Designing a minibinder for a DUF6455 domain

A surface that mixes small, nonpolar residues with long, charged ones poses two chemical problems at once. Its helical faces offer little to grip, while its arginines and exposed backbone give up water at a cost that a partner must repay. The site considered here, on a DUF6455 domain-containing protein from Paracoccaceae, is such a surface. All structures and binding effects below come from computation, and none from measurement.

The target sequence is: MIGYVEAPMAWGLTRGMARVLDVNLTDAVVDGWMSREELAELVDRCQACDRAGDCVPWLGKTARAEALPAFCKNKSALEALRAV

The starting binder, of 94 residues, is: HKLKKHKSSEEFLEEALEIVADIAEEYENESEIDIFLKIMNILIEELLEMDDAEIIAKIAKKIAEEISPDYGIAFLKMFLDDEDFEKYIKIIKN

Co-folded model of the target and the binder:
């Protein structure tokens, strides 16, 4: 896994944001809700993002949420994966 | 600051805790996120290779102590699966 992830920090942030939405990214891929290419797009958007200074403390403060903050470039994609 | 190439989890943990403390002290006038990113740049490769929940939790506790609890909790969310997160979150918020 690590050898294939060019942006392990961005992966951690993406996974953390999904966790707050109660979304498991690995399960989403395994269950067929998301392709590996779609997962890579989430990570790429996070890697291009310069808002870690807003993202990291928000992750620390927020146990669960139904929505991500507006600054997150992955807001729409991750919210779409939430189970109803 | 450089991480020695260690193979044991105990050796990695000991050095990682020193790095967190040293970076937080040396760069105390920098923003919290800049300190956090400096630490991550040093540790992240070995951290992911070790993939040990107890080690991750102990480093998170040190990050919470040296930077802030929010950064320690975020670290846990980034690197632990849900089961281990629930097990270890108490170490920070005790």
């Amino acid at each position: 896994m690590i050898g294939y992830v060019e942006a392990p920090m961005a992966w951690g942030l993406t996974r953390g944001m999904a966790r707050v939405l109660d979304v498991n990214l690995t399960d989403a891929v395994v269950d067929g809700w998301m392709s590996r290419e779609e997962l890579a797009e989430l990570v790429d958007r996070c890697q291009a993002c310069d808002r870690a200074g807003d993202c990291v403390p928000w992750l620390g403060k927020t146990a669960r949420a139904e929505a991500l903050p507006a600054f997150c470039k992955n807001k729409s994609a991750l919210e779409a994966l939430r189970a109803v | 600051h450089k991480l020695k190439k260690h193979k044991s989890s105990e050796e990695f943990l000991e050095e990682a805790l020193e790095i967190v403390a040293d970076i937080a002290e040396e760069y105390e006038n920098e923003s919290e996120i800049d300190i956090f990113l400096k630490i991550m740049n040093i540790l992240i490769e070995e951290l992911l290779e070790m993939d040990d929940a107890e080690i991750i939790a102990k480093i998170a506790k040190k990050i919470a102590e040296e930077i802030s609890p929010d950064y320690g909790i975020a670290f846990l969310k980034m690197f632990l699966d849900d089961e281990d997160f629930e097990k270890y979150i108490k170490i920070i918020k005790n």

The binder lays its second and fourth helices against the target, with a loop and the fifth helix at the edge. Substitutions always refer to the binder, and each mutant is made from and compared with the incumbent, the best design so far.

The first mutant combines Met40Leu, Ile73Met, Met78Gln and Leu80Phe. Met40 rests on target Met9, Ile73 on Gly60, and Met78 on Met9, Gly12 and Leu13, while the backbone of loop residue Leu80 hydrogen-bonds to target Arg15 and Arg19. The set is predicted to diminish binding greatly. Gln78 reaches only Gly12, and Phe80 loses the Arg15 bond. A polar amide plausibly suits this greasy patch poorly, though the effects cannot be separated.

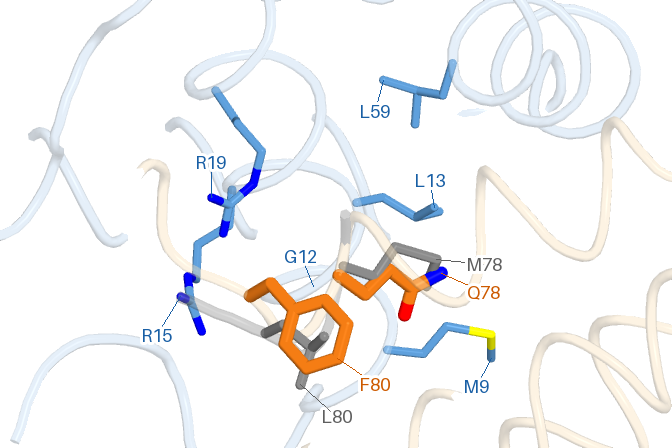
Met78Gln and Leu80Phe near target Met9, Gly12, Leu13, Arg15 and Arg19, with old side chains gray, new ones orange and target residues blue. The close-ups each come from a single predicted structure, whose polar contacts are dashed; a bond that most other predictions lack is treated as absent in the text.

Next come Glu49Asp, Tyr71Trp, Ala74Lys and Leu80Phe. Glu49 has no steady partner, but in the fourth helix Tyr71 covers target Val56 and Pro57, and Ala74 sits against Val56 and Leu59. Together they are predicted to diminish binding severely. No reliable bound arrangement emerges, perhaps because lysine forces length and charge into a space fitted to a methyl group.

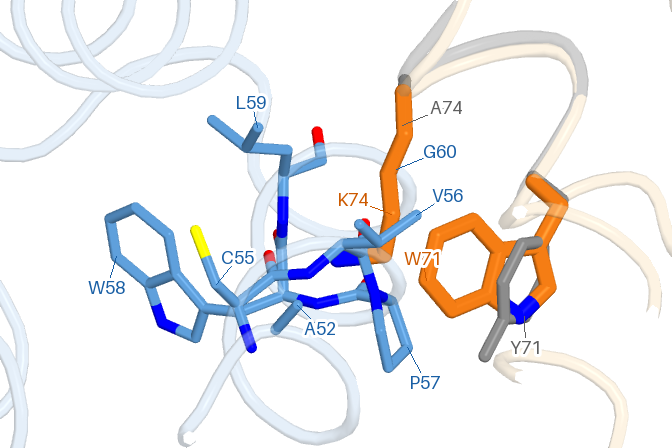
Ala74Lys and Tyr71Trp, overlaid on the earlier design's pose, near target Val56, Pro57 and Leu59.

Glu49Ser, Asp70Glu, Lys77Arg and Met78Phe also concentrate on the fourth helix. Asp70 forms a salt bridge with target Lys61, and Lys77 hydrogen-bonds to target Arg19 and the backbone of Leu59 and Thr62. This mutant is predicted to diminish binding. Phe78 preserves the methionine's contacts, but Glu70 loses the salt bridge and Arg77 leaves Arg19, so disturbed polar pairing may be responsible.

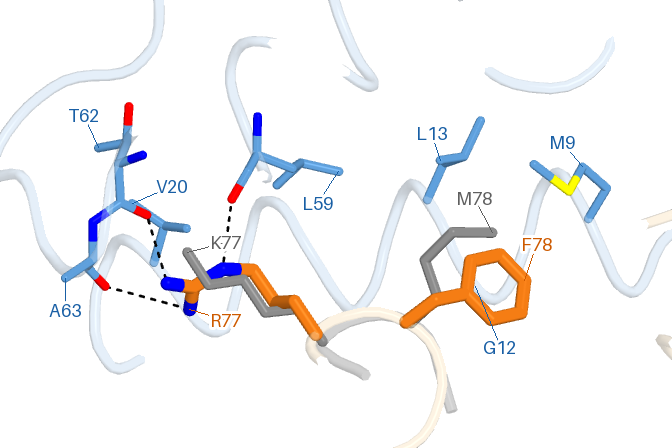
Lys77Arg and Met78Phe beside target Met9, Leu13, Leu59, Thr62 and Ala63.

Ala74Val and Lys77Asn alter the alanine facing target Val56 and Leu59 and the lysine lying between target Arg19 and Leu59. The pair is predicted to diminish binding. Val74 keeps both partners and Asn77 bonds to Arg19 and the Leu59 backbone, but the Thr62 bond disappears, as does binder Tyr71's contact with target Pro57. A branched valine could be propping the helices apart.

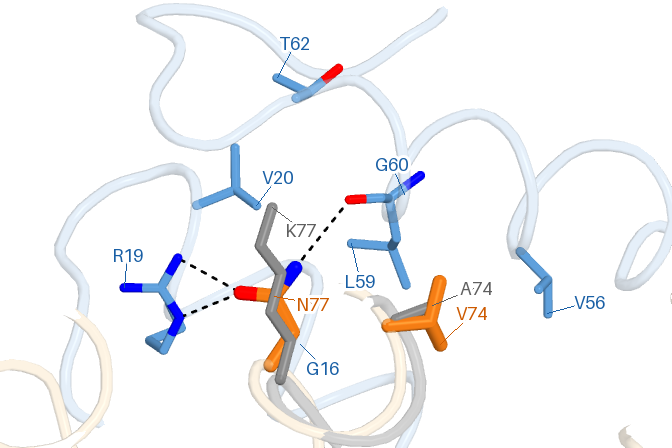
Lys77Asn and Ala74Val among target Arg19, Val56, Leu59 and Thr62.

Another mutant carries Glu45Asp, Tyr71Gln, Met78Ile and Asp81Gly. Glu45 has no regular contact and Asp81 only brushes target Arg15 and Arg19, whereas Tyr71 and Met78 cover nonpolar surface. These substitutions are predicted to diminish binding sharply. Gln71 scarcely reaches target Val56 and Ile78 misses Met9, suggesting that packing thins at both ends of the fourth helix.

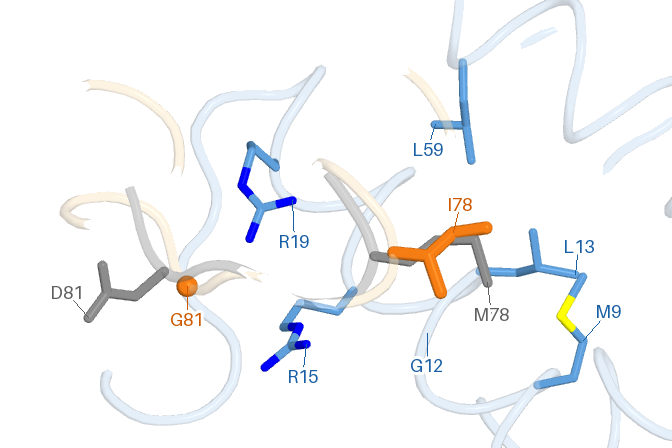
Met78Ile and Asp81Gly near target Met9, Gly12, Leu13, Arg15 and Arg19.

Ile33Glu joins Asp70Glu, Leu80Phe and Phe85Trp. In the second helix, Ile33 lies over target Ala52, Gly53 and Val56, while Phe85 in the fifth has no steady partner. The combination is predicted to diminish binding greatly. Glu33 keeps only Gly53, and Glu70 again fails to bridge to target Lys61. New salt bridges from binder Asp81 and Glu86 apparently cannot repay these losses.

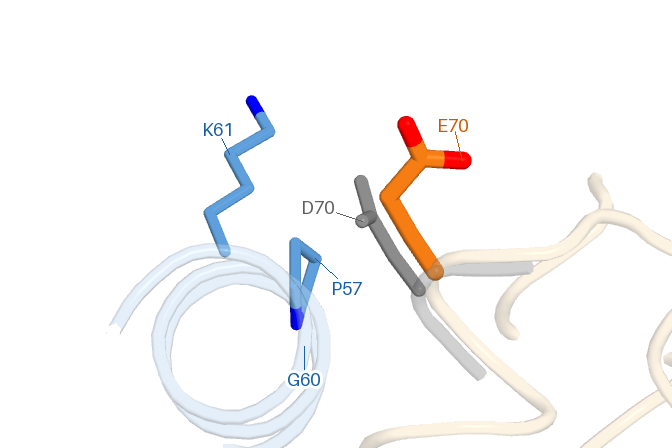
Asp70Glu facing target Pro57, Gly60 and Lys61.

Ala74Gly and Met78Glu replace the side chains resting on target Val56 and Leu59 and on Met9, Gly12 and Leu13. The change is predicted to diminish binding drastically. The model finds no dependable way to seat this binder. Glycine removes packing and tends to loosen helices, while glutamate brings charge to a nonpolar patch; either could be responsible.

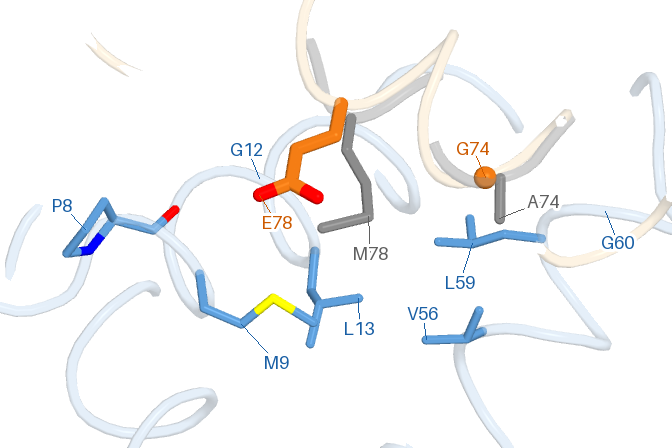
Met78Glu and Ala74Gly, superimposed on the earlier design's pose, near target Met9, Leu13, Val56 and Leu59.

Leu37Glu and Glu45Ile both fall in the second helix, where Leu37 touches target Met9 and Glu45 has no settled partner. Predicted binding is essentially unchanged, and the incumbent stays. Glu37 still lies against Met9, and Ile45 grazes target Val5 and Pro8. Both positions may be exposed enough to accept either chemistry, although opposing effects could cancel.

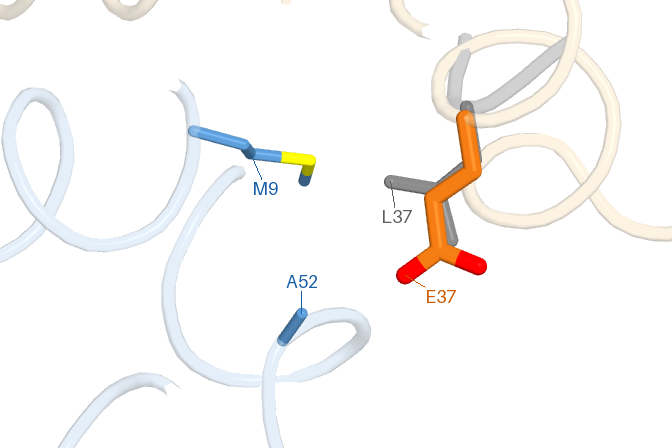
Leu37Glu beside target Met9 and Ala52.

Glu45Met, Asp70Ile, Lys77Gln and Met78Ser replace that free glutamate and the residues engaging target Lys61, Arg19 and Leu13, respectively. The mutant is predicted to diminish binding by a wide margin. Met45 gains target Val5 and Pro8, and Gln77 retains the lysine's partners. However, Ile70 cannot form a salt bridge and Ser78 touches only target Gly12, the likelier costs.

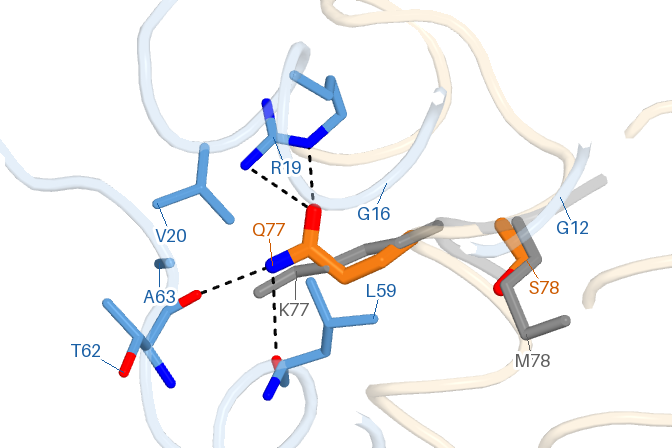
Lys77Gln and Met78Ser near target Gly12, Arg19, Leu59 and Thr62.

Asp70Gln and Asp82Lys exchange two acids, paired respectively with target Lys61 and Arg19. Doing so is predicted to diminish binding. Gln70 bonds to the backbone of target Pro57 and Lys82 pairs with target Asp22, but both original salt bridges are gone. Acids seem better matched to this largely basic rim.

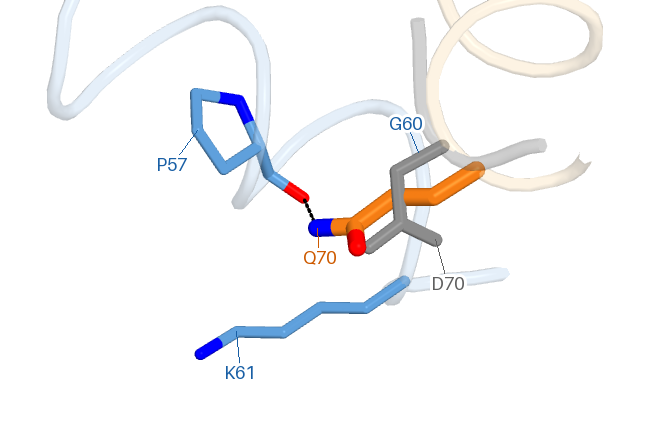
Asp70Gln next to target Pro57, Gly60 and Lys61.

Phe36Tyr, Leu37Tyr, Tyr71Glu and Leu80Lys follow. Phe36 spans target Met9 and Val56, Leu37 meets Met9, Tyr71 covers Val56 and Pro57, and Leu80 bonds through its backbone. The four are predicted to diminish binding strongly. Tyr36 makes only glancing contact, Glu71 loses Pro57 and Lys80 loses target Arg15. Added polarity around Val56 is a plausible cause.

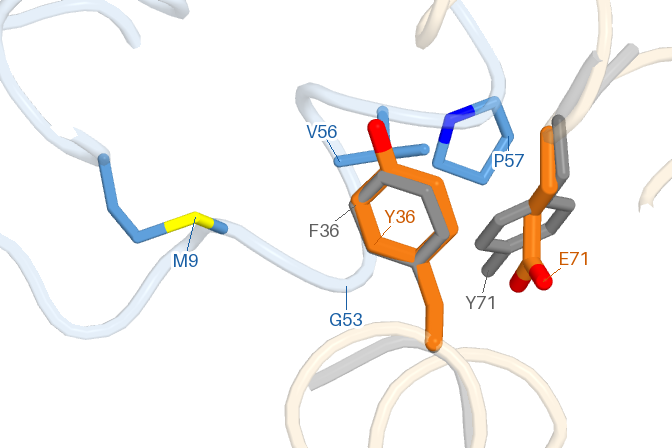
Tyr71Glu and Phe36Tyr around target Met9, Val56 and Pro57.

His1Arg and Lys77Asn pair a terminal residue that has no steady target contact with the lysine bonded to target Arg19, Leu59 and Thr62. This mutant is predicted to boost binding, and it becomes the incumbent. Arg1 remains unengaged. Asn77 hydrogen-bonds to Arg19 and the backbone of both Leu59 and Thr62, while binder Phe85 settles onto Arg19. A neutral amide probably serves these partners without placing positive charge beside an arginine. The result also casts suspicion on Val74 in the earlier pairing, although His1Arg is untested alone.

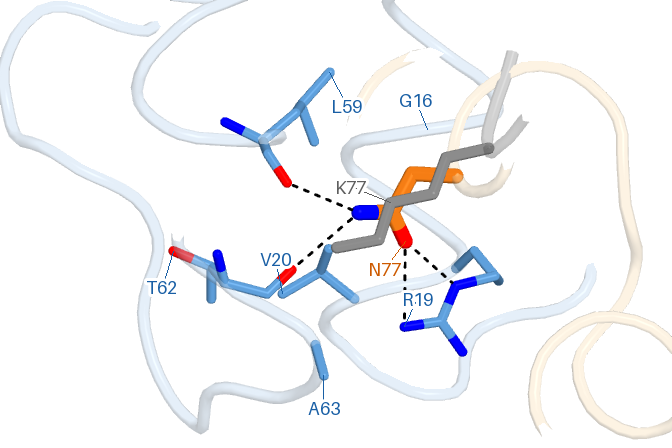
Lys77Asn among target Arg19, Leu59, Thr62 and Ala63.

On this background, Met40Trp and Asp82His replace a contact with target Met9 and the salt bridge to target Arg19. They are predicted to diminish binding greatly. Trp40 spreads over target Pro8, Met9 and Gly12, but binder Glu45 and Leu48 lose Pro8, and His82 offers hydrogen bonds in place of charge pairing. The large indole may be displacing its neighbours.

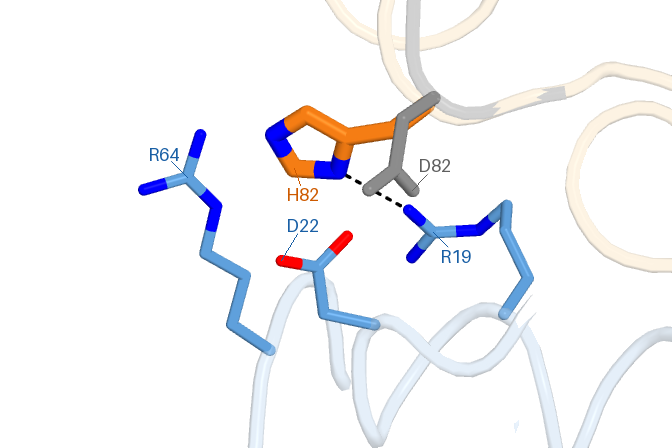
Asp82His near target Arg19, Asp22 and Arg64.

In a mutant with Phe36Met, Ile44Gly, Ile73Leu and Asp82Lys, the outgoing residues touch target Val56, the Pro8 and Met9 pair, Gly60, and Arg19, respectively. The set is predicted to diminish binding. Met36 and Gly44 hardly reach the target, and Lys82 again trades Arg19 for target Asp22. Weaker packing along the second helix probably contributes.

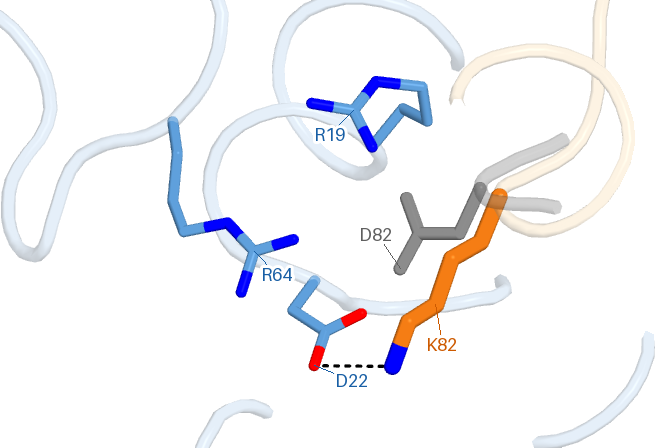
Asp82Lys with target Arg19, Asp22 and Arg64.

Ile44Glu and Ala74Val are combined with Phe85Arg and Glu86Thr. Ile44 and Ala74 hold their nonpolar contacts, Phe85 now rests on target Arg19 and Ala63, and Glu86 pairs with target Arg64. These changes, too, are predicted to diminish binding. Glu44 loses target Met9, Thr86 keeps only a hydrogen bond to Arg64, and Arg85 brings like charge close to it, all plausible penalties alongside the valine.

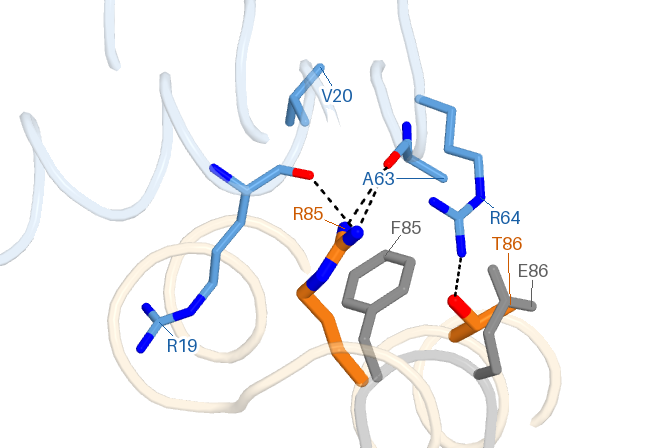
Phe85Arg and Glu86Thr near target Arg19, Ala63 and Arg64.

Leu48Phe, Ile73Arg, Phe79Met and Asp81Ile come next. Leu48 lies against target Tyr4, Pro8 and Trp11, and Ile73 against Gly60, while Phe79 and Asp81 merely graze target Arg15 and Arg19, respectively. The group is predicted to boost binding, and all four are carried forward. Phe48 keeps the leucine's partners and adds target Gly12, Arg73 stays on Gly60, and the Met79 backbone bonds to Arg15. A ring should suit this aromatic and proline surface, but no single substitution can be credited.

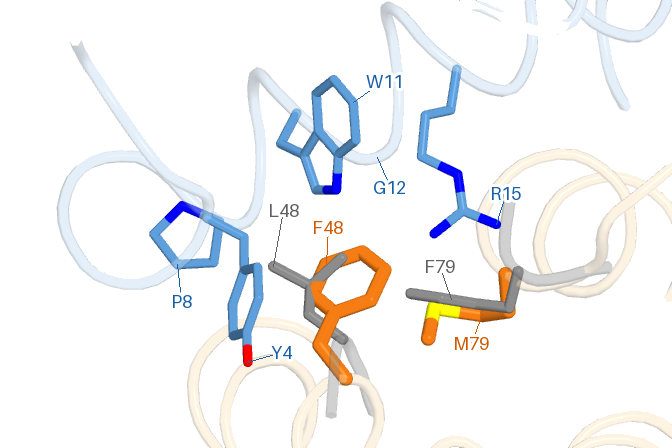
Leu48Phe and Phe79Met beside target Tyr4, Pro8, Trp11, Gly12 and Arg15.

Leu80Ser and Phe85Asp alter a loop residue now only skimming target Arg15 and Arg19, and the ring on target Arg19 and Ala63. The pair is predicted to diminish binding. Ser80 remains marginal, Asp85 finds no steady partner, and binder Asp84 replaces Glu86 at target Arg64. Losing the ring's packing seems to outweigh any benefit of another acid.

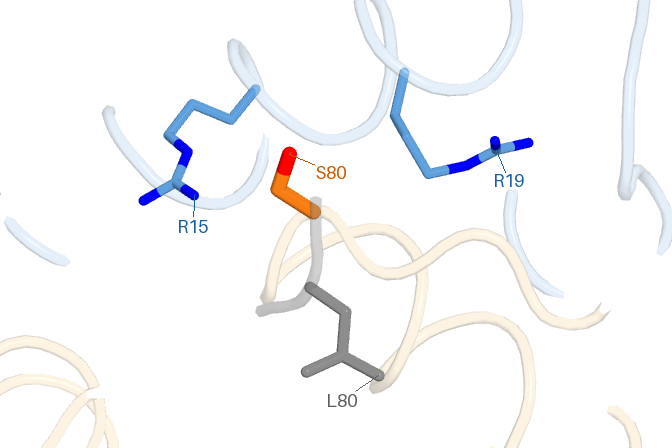
Leu80Ser near target Arg15 and Arg19.

With Met40Tyr and Phe48Met, the side chains on target Met9 and on the patch around Trp11 both change. This mutant is predicted to diminish binding. Tyr40 adds a hydrogen bond to the Met9 backbone, but Met48 shifts toward target Val5, leaving Trp11 and Gly12. That uncovered surface, or crowding by a ring at position 40, could explain the result.

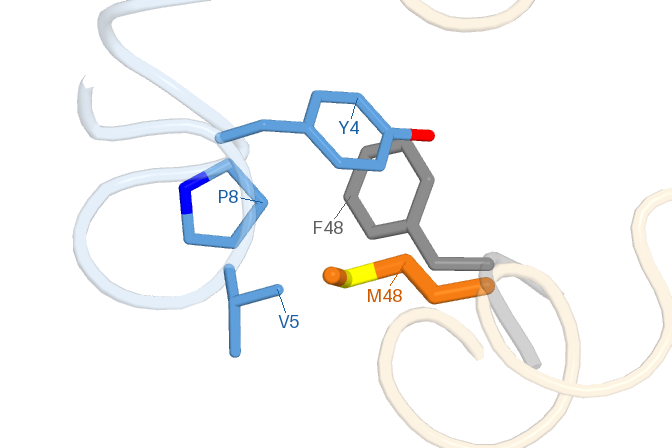
Phe48Met near target Tyr4, Val5 and Pro8, with the old binder overlaid on the new pose.

Phe36Tyr, Ile44Val, Phe48Thr and Met79Leu affect contacts with target Val56, Pro8 and Met9, the Trp11 patch, and Arg15, respectively. Together they are predicted to diminish binding. Tyr36, Val44 and Leu79 keep their predecessors' partners, whereas Thr48 retains only Pro8, which points to position 48 as the likeliest source of the loss.

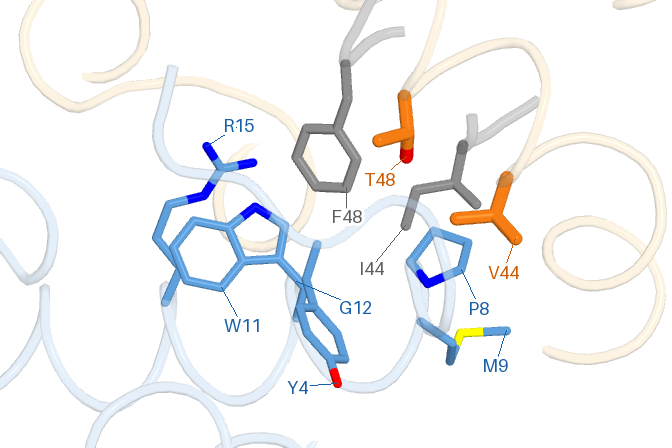
Phe48Thr and Ile44Val facing target Tyr4, Pro8, Met9, Trp11 and Gly12.

The best design therefore carries His1Arg, Leu48Phe, Ile73Arg, Lys77Asn, Phe79Met and Asp81Ile. Its interface is modelled with confidence, and the substitutions together are predicted to boost binding greatly over the start.

Its sequence is: RKLKKHKSSEEFLEEALEIVADIAEEYENESEIDIFLKIMNILIEELFEMDDAEIIAKIAKKIAEEISPDYGRAFLNMMLIDEDFEKYIKIIKN

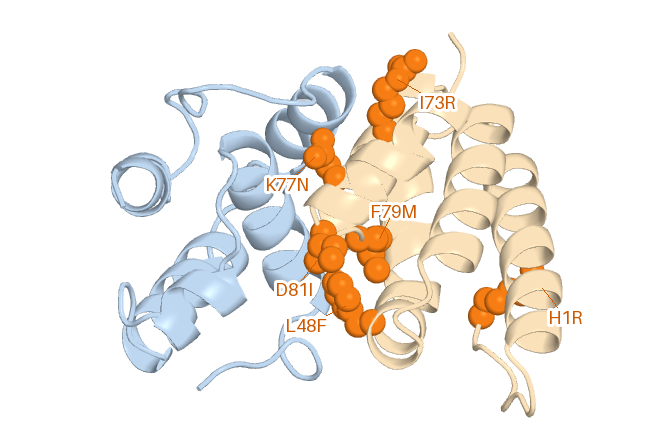
The final complex, with the target pale blue, the binder pale orange and side chains differing from the start as orange spheres.

The predictions favor a nonpolar centre with a carefully matched polar rim, although grouped substitutions make each preference an inference. In the second helix, they favor binder Ile33 and Phe36 over target Val56, Met40 and Ile44 around target Met9, and aromatic Phe48 against target Tyr4, Pro8, Trp11 and Gly12. In the fourth, they favor Tyr71 on target Val56, a small Ala74 against Val56 and Leu59, and flexible, nonpolar Met78 over target Gly12 and Leu13.

At the rim, they favor neutral Asn77 linking target Arg19 to the Leu59 and Thr62 backbone, Phe85 resting on Arg19, and acids at binder positions 70, 82 and 86 facing target Lys61, Arg19 and Arg64. Positions 37 and 45 appear comparatively tolerant. The changes to avoid, on these predictions, are polar residues at 71 or 78, any departure from alanine tried at 74, bulky rings at 40, smaller side chains at 48, and the loss of acids opposite the target's basic edge.